Ranked variants of an antibody Fv against a bacterial helix-turn-helix protein

The target is a bacterial helix-turn-helix domain protein, and the sequence used may represent only one domain of it. The binding site spans helices and adjoining loops and extends onto a strand.

Target sequence: MAGIRAARLDRSPRLQRVLELLSDGRWYSTLDIVIGAGVCAVNSCIAELRANGIPVVCRRVGRERFEYRIGSSDGRA

Starting Fv: VH: QVQLQESGPGLVKPSETLSLTCTVSGFSVKDNTLHWVRQAPGKGLEWLGVIAENLNTFYNTPFTSRLTISVDTSKNQFSLKLSSVTAADTAVYYCARLHHLALLHWGQGTLVTVSS VL: EIVLTQSPDFQSVTPKEKVTITCRASQSVSEKFHWYQQKPDQSPKLLIKHASTLQSGIPSRFSGSGSGTDFTLTINSLEAEDAATYYCQQSDDYPRTFGQGTKLEIK

A model of the two together, with the target as the first chain:
Amino acid sequence: MAGIRAARLDRSPRLQRVLELLSDGRWYSTLDIVIGAGVCAVNSCIAELRANGIPVVCRRVGRERFEYRIGSSDGRA
Amino acid sequence: QVQLQESGPGLVKPSETLSLTCTVSGFSVKDNTLHWVRQAPGKGLEWLGVIAENLNTFYNTPFTSRLTISVDTSKNQFSLKLSSVTAADTAVYYCARLHHLALLHWGQGTLVTVSS
Amino acid sequence: EIVLTQSPDFQSVTPKEKVTITCRASQSVSEKFHWYQQKPDQSPKLLIKHASTLQSGIPSRFSGSGSGTDFTLTINSLEAEDAATYYCQQSDDYPRTFGQGTKLEIK
């Protein structure tokens, strides 16, 4: 399969909404992001944010429940 | 500044449809998630439902067959319709803006009385 | 759905005293938990977000604590204007749910 091309953060309102939601550094579930930022493909949004240099970390909190936040250790040199 | 204002008829007859509008300023409906909450006189807060900016909705279980939440981006308004009302639907209705999982900005509320 | 049970339902308190209100969730909500104040004939107002974070503009005599299933709102030195009904709310899952409320009155 071809690689995924990330949208540029400065030109993507959906990525900007996800970034703003996550901007307080707290943990958000997939559903929190779907509803709180109004996006459909959370995994794609997270991958694209990472490609734009945003240090999004993920943790598993249940059988099929994941949470995301902005971490400082992965994204800062 | 963020402001929300509920409006609609204060009196609705039983079996009819309750219809409310939340007019907002200081933010765009297409970029924000909005919740509806109601409070019967002398009672606690009851969560009704939510609409995300991509038009996904979630309704509280007792209301899934009667409740519709929608948005009009041209008017910068949210709307609520509740069909087949009874006296039990008499309440103050609030719209509230979601911010980082909390309901930060609330409208002042509008009382709807269901009476014959 | 996640049920929130507040205690007490009602409390009559003396000014300057410490007040504690508790809320228990029927399952863990981690820190996705908030407190609102509602004065008579007013809209609810956010006091504490994410269990323990004081909302901007709220007096420092208010504090929140807890994680998981057991949460506490504390008013460290009660003022007359704190007479209100207090609601807890979880934001861990849909539907969102509120506690039944705790009414505080001043003696």

Binder residues carry the prefix H: (heavy chain) or L: (light chain), and target residues carry none. Numbering is sequential along each chain and follows no antibody scheme. The site includes Arg17, Glu20, Leu21, Leu31, Asp32 and Ile35 in helices, Asp24, Arg26, Tyr28 and Gly38 in loops, and Arg65 and Glu67 on the strand.

Nothing here is measured: all structures and outcomes are computed predictions. Each mutant is made from, and compared with, the best design so far, called the parent.

(1) L:K32Y is combined with L:T53D. In the parent, L:Lys32 of CDR-L1 forms salt bridges with Asp32 and Glu67 while lying near the like-charged Arg65, and L:Thr53 of CDR-L2 hydrogen-bonds to Arg26. Predicted binding after these edits is far worse than that of the parent. The mutant cannot be placed on the target with confidence. Losing the lysine's salt bridges is a plausible cause, although the edits are not tested separately.

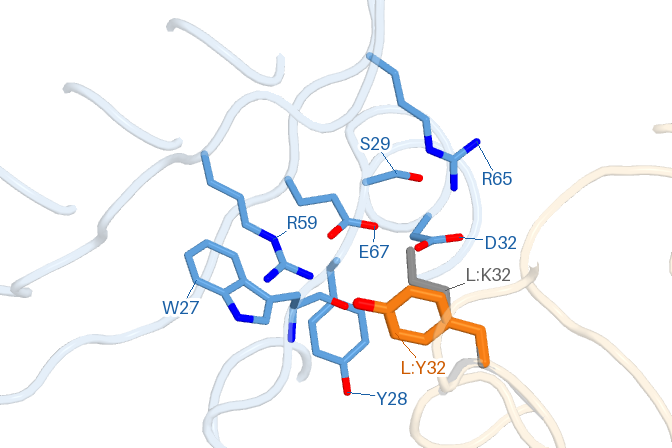
L:K32Y overlaid on the parent's pose, with the old side chain in gray, the new one in orange and target residues, including Asp32, Arg65 and Glu67, in blue. Here and below, any dashes link polar atoms that lie close in one sampled model; the description keeps to bonds found in a majority of the models.

(2) H:L104D puts a carboxylate in place of a CDR-H3 leucine that makes no consistent contact with the target. Predicted affinity improves, and this mutant becomes the parent. H:Asp104 also lacks any persistent contact, so the interface does not explain the gain. An indirect effect on loop conformation is possible.

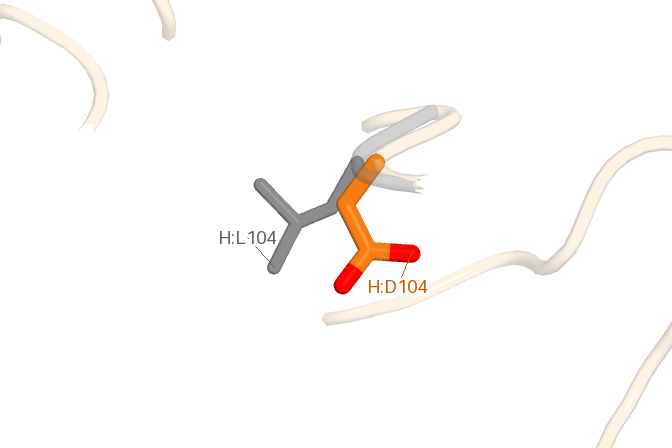
H:L104D, with no target residue near enough to be drawn.

(3) H:H100I is paired with L:Y94F. H:His100 of CDR-H3 rests against Leu21 and Asp24 and hydrogen-bonds to Asp24, Tyr28 and the Leu21 backbone, while L:Tyr94 of CDR-L3 lies against Leu31 and Ile35. The mutant is predicted to bind much less strongly than the parent. No reliable bound structure emerges. An isoleucine side chain cannot form hydrogen bonds, which makes the heavy-chain edit the likelier cause, though it is not isolated here.

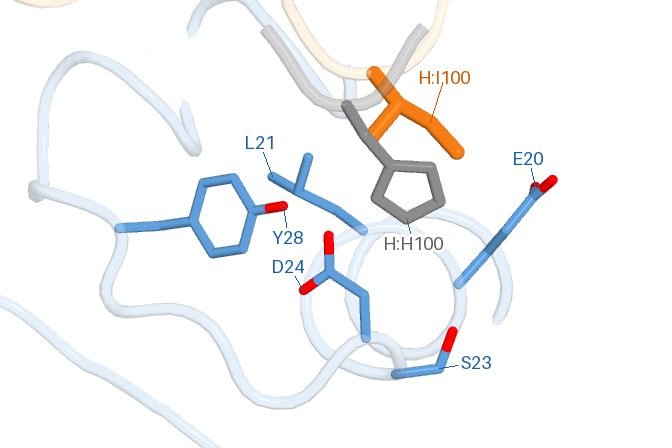
H:H100I beside Glu20, Leu21, Ser23, Asp24 and Tyr28.

(4) H:T33M and H:N56W enlarge side chains in CDR-H1 and CDR-H2. H:Thr33 hydrogen-bonds to the Ile35 backbone, and H:Asn56 only grazes Val34, Val39 and Cys40. The modelled grip on the target loosens greatly. The mutant's position is too uncertain for contacts to be assigned. Loss of the threonine hydroxyl, crowding by either larger residue, or both could be responsible.

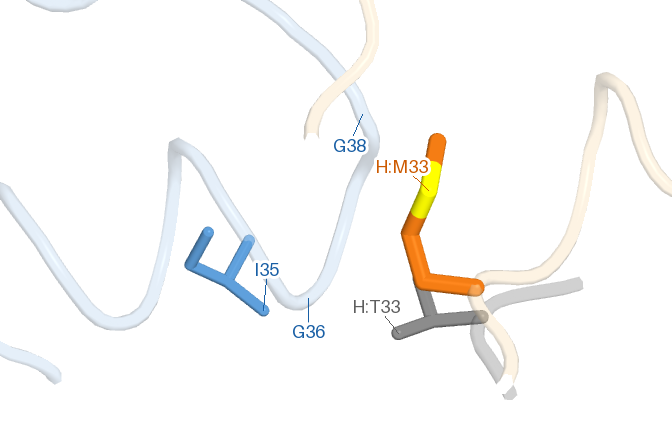
H:T33M with Ile35, Gly36 and Gly38.

(5) L:S91R introduces a long, positively charged side chain in CDR-L3, where the serine makes marginal contact with Asp32. Relative to the parent, the predicted binding outcome is a large loss. No well-defined complex is obtained. Although arginine could in principle pair with Asp32, the position probably has too little room for it, and added positive charge may be unwelcome where L:Lys32 already engages that aspartate.

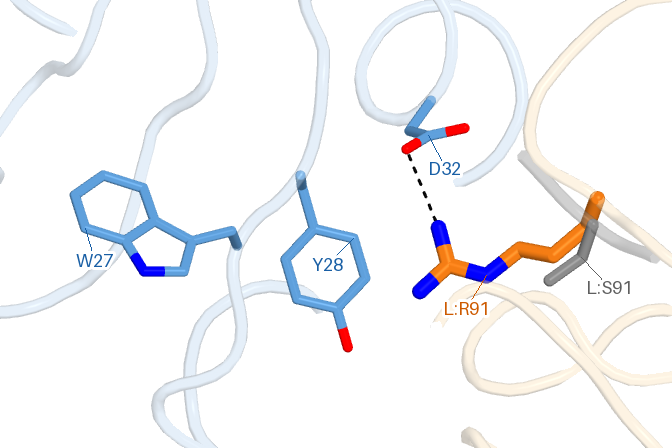
L:S91R near Trp27, Tyr28 and Asp32.

(6) H:L101M accompanies L:D92S. H:Leu101 of CDR-H3 sits against Tyr28 and Asp32. L:Asp92 of CDR-L3 holds Arg65 through a salt bridge and a backbone hydrogen bond, close to the like-charged Glu67. Next to the parent, the mutant is expected to bind far worse. Its bound arrangement is unresolved. Serine cannot supply the salt bridge, and the flexible methionine may fit less snugly than leucine, but their shares in the loss are unknown.

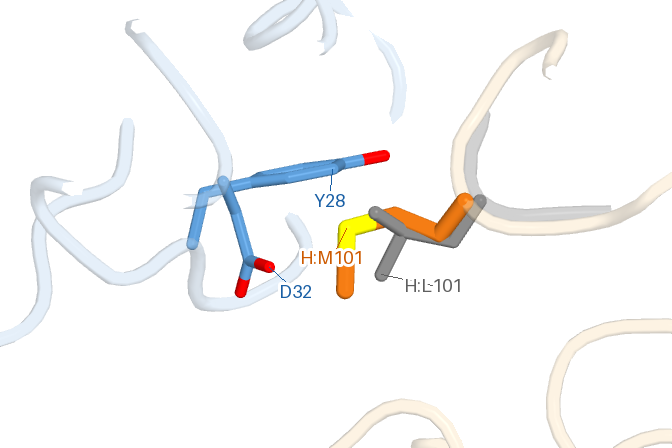
H:L101M next to Tyr28 and Asp32.

(7) H:F58L and H:L98Q alter CDR-H2 and CDR-H3. H:Phe58 has no stable contact with the target, and H:Leu98 just brushes Gly36. Computed binding is better than that of the parent, and both edits are carried forward. H:Leu58 now packs against Ile35, as does H:Thr33, while H:Gln98 remains at the fringe of Gly36. Closer enclosure of the hydrophobic Ile35 side chain is a reasonable explanation, but neither edit can be credited alone.

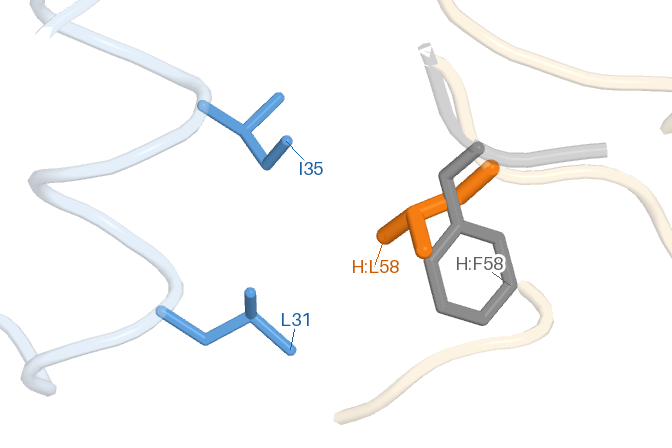
H:F58L with Leu31 and Ile35.

(8) H:N54P places proline in CDR-H2, where the asparagine lies against Gly38. Predicted affinity shows no real departure from that of the parent, which is retained. H:Pro54 keeps the Gly38 contact, although the neighbouring H:Glu53 no longer packs against Arg17. The asparagine's amide group therefore seems dispensable.

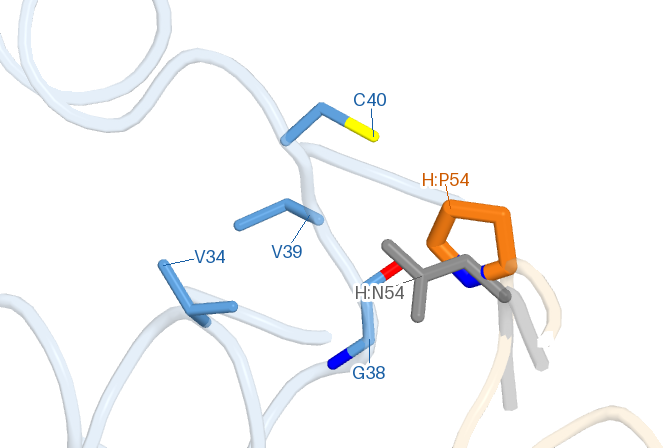
H:N54P alongside Val34, Gly38, Val39 and Cys40.

(9) H:L101F is combined with L:Y94N, replacing the leucine that meets Tyr28 and Asp32 and the tyrosine that covers Leu31 and Ile35. The mutant is modelled as binding much less strongly than the parent. It has no dependable placement on the target. The phenyl ring may be too large for the space beside Tyr28, and a polar asparagine may suit the aliphatic patch poorly. Either could account for the result.

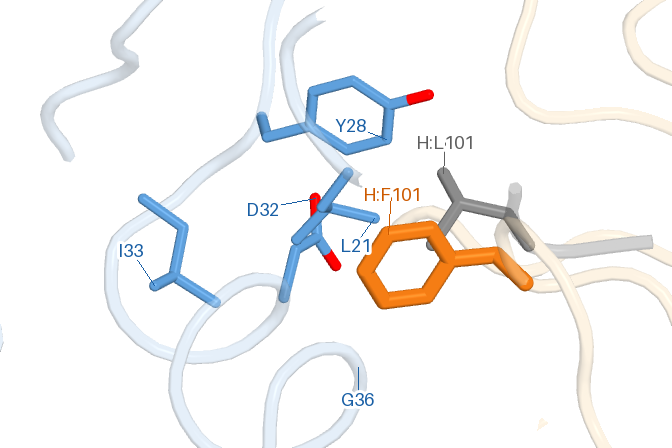
H:L101F among Leu21, Tyr28, Asp32, Ile33 and Gly36.

(10) H:T33V and H:A52L both change neighbours of Ile35. H:Thr33 bonds to its backbone and packs against it, and H:Ala52 of CDR-H2 also touches it. The predicted grip loosens sharply. New contacts cannot be read with confidence. Valine keeps the shape of threonine but lacks its hydroxyl, and leucine needs more space than alanine, so a lost hydrogen bond and crowding are both candidate causes.

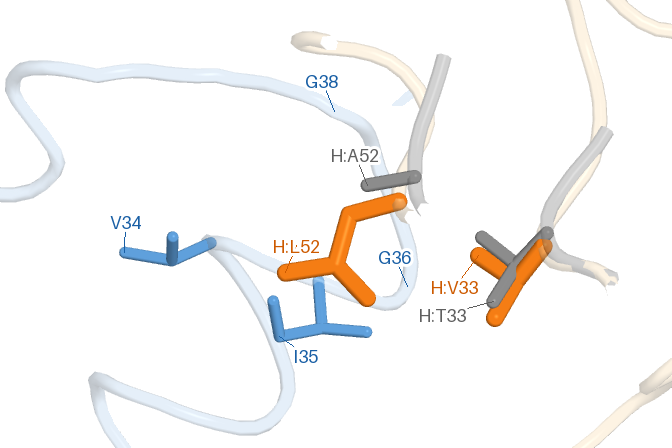
H:T33V and H:A52L overlaid on the parent's pose, with Val34, Ile35, Gly36 and Gly38.

(11) H:V50Y is made together with L:D92E. H:Val50 of CDR-H2 contacts Ile35, and L:Asp92 makes its salt bridge and backbone hydrogen bond with Arg65. Against the parent, the computed outcome is a large loss in binding. H:Tyr50 still reaches Ile35, but H:Leu58 no longer does. L:Glu92 keeps the salt bridge and stays near Glu67, without the backbone bond. The tyrosine may disturb the packing around Ile35, though an effect of the longer acidic side chain cannot be excluded.

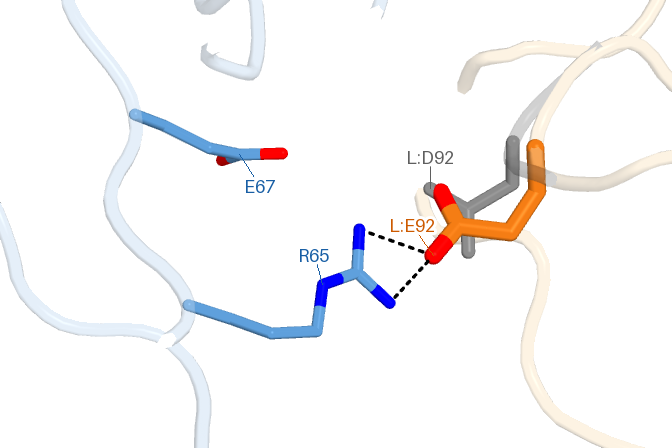
L:D92E with Arg65 and Glu67.

(12) H:H100M is a single edit to the histidine that, in the current parent, hydrogen-bonds to the backbones of Glu20 and Leu21 and rests on Leu21 and Asp24. The mutant is predicted to bind far worse than the parent. Its docking on the target is uncertain. The loss belongs to this position alone, which suggests that hydrophobic bulk cannot stand in for the shape and hydrogen bonding of the imidazole ring.

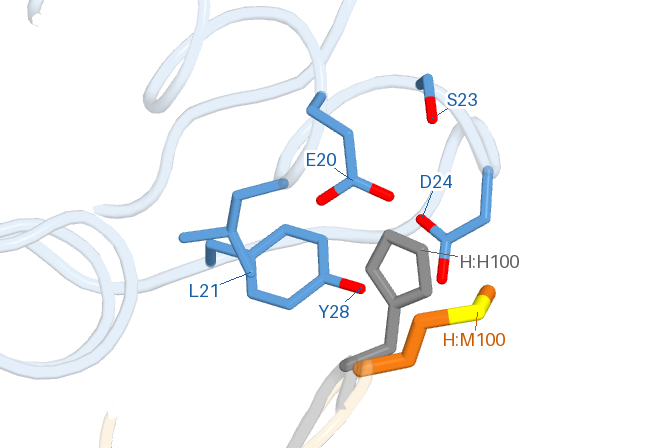
H:H100M overlaid on the parent's pose, near Glu20, Leu21, Ser23, Asp24 and Tyr28.

(13) L:R96D reverses the charge of a CDR-L3 residue with no sustained target contact. Binding after this edit is expected to be far worse than that of the parent. No trustworthy complex results, and the parent's contacts do not explain the loss. A carboxylate here might be repelled by the nearby Asp32, or might unsettle the binder's own loops.

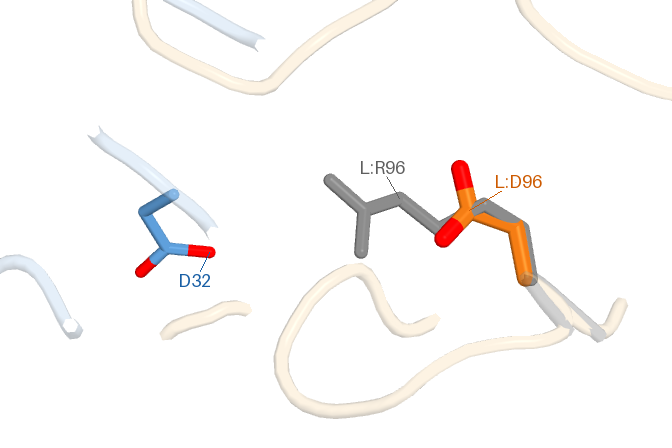
L:R96D overlaid on the parent's pose, with Asp32.

(14) H:E53A and L:Y94V shorten two side chains. H:Glu53 of CDR-H2 lies against Arg17, and L:Tyr94 against Leu31 and Ile35. Predicted affinity improves over the parent, and both edits are kept. H:Ala53 still meets Arg17, whereas L:Val94 only skims Leu31 and Ile35. Elsewhere, L:Lys32 gains packing against Asp32, and L:Asp92 loses both its backbone bond to Arg65 and its unfavorable proximity to Glu67. The smaller residues may let the Fv settle into a better fit, but their contributions are not separated.

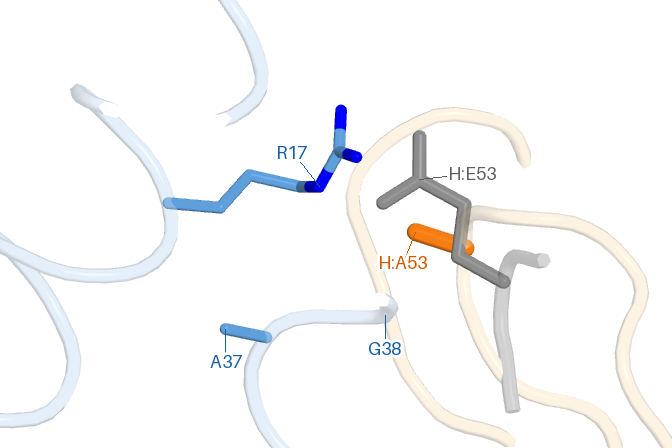
H:E53A with Arg17, Ala37 and Gly38.

(15) L:R96Y substitutes a neutral aromatic residue for the arginine, which now lightly touches Ile35. The modelled grip neither tightens nor loosens appreciably, and the parent stands. L:Tyr96 makes a similarly faint contact with Ile35. Positive charge thus appears unnecessary here, and the loss with L:R96D more likely reflects the negative charge or small size of aspartate.

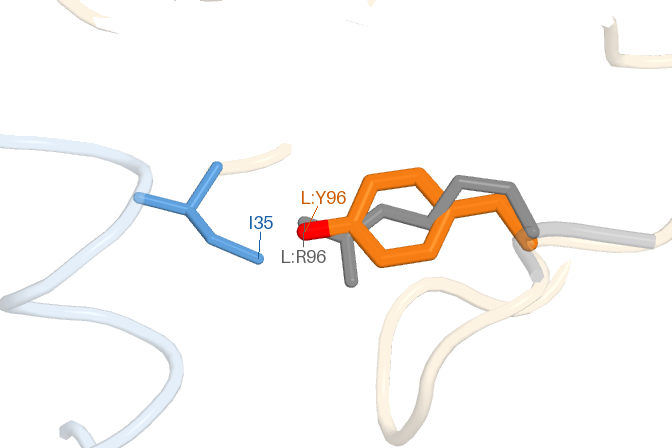
L:R96Y beside Ile35.

The best design overall is mutant 14, which carries H:E53A, H:F58L, H:L98Q, H:L104D and L:Y94V. It is predicted to bind far better than the starting Fv, and its interface is modelled with confidence.

Final Fv: VH: QVQLQESGPGLVKPSETLSLTCTVSGFSVKDNTLHWVRQAPGKGLEWLGVIAANLNTLYNTPFTSRLTISVDTSKNQFSLKLSSVTAADTAVYYCARQHHLALDHWGQGTLVTVSS VL: EIVLTQSPDFQSVTPKEKVTITCRASQSVSEKFHWYQQKPDQSPKLLIKHASTLQSGIPSRFSGSGSGTDFTLTINSLEAEDAATYYCQQSDDVPRTFGQGTKLEIK

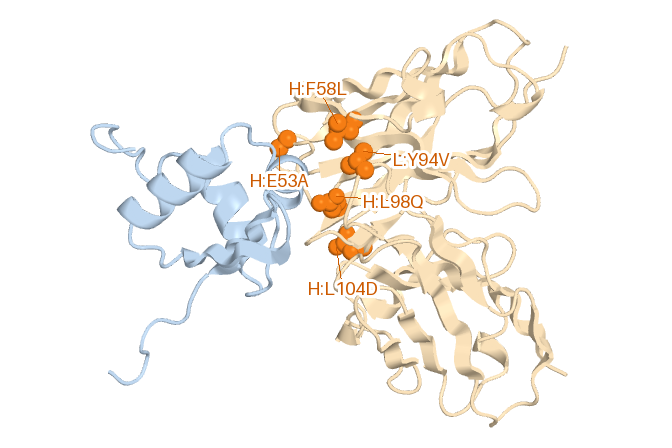
The final complex, with the target in pale blue, the binder in pale orange and side chains that differ from the start as orange spheres.

The predictions favor a binder that surrounds Ile35 with small or medium side chains: H:Ala52 and H:Leu58 for packing, and H:Thr33 for both packing and hydrogen bonds to the Ile35 and Gly36 backbones. In CDR-H3, they favor the hydrogen-bonding ring of H:His100 at the Glu20 and Leu21 backbones, flanked by H:His99 bonding to Glu20 and the aliphatic H:Leu101 against Tyr28 and Asp32. The light chain supplies complementary polar groups, with L:Lys32 facing Asp32 and Glu67, L:Asp92 facing Arg65, and L:Thr53 bonding to Arg26. Among these positions, only H:His100 is tested alone, so the case for the others rests on paired edits or modelled contacts.

There is latitude for alanine at H:53, proline at H:54, valine at L:94 and tyrosine at L:96, and aspartate is favored over leucine at H:104, away from the target. The predictions argue against a nonpolar replacement for H:His100, arginine at L:91 and aspartate at L:96. Less directly, they disfavor adding bulk around Ile35, removing the H:Thr33 hydroxyl and giving up the light chain's salt bridges.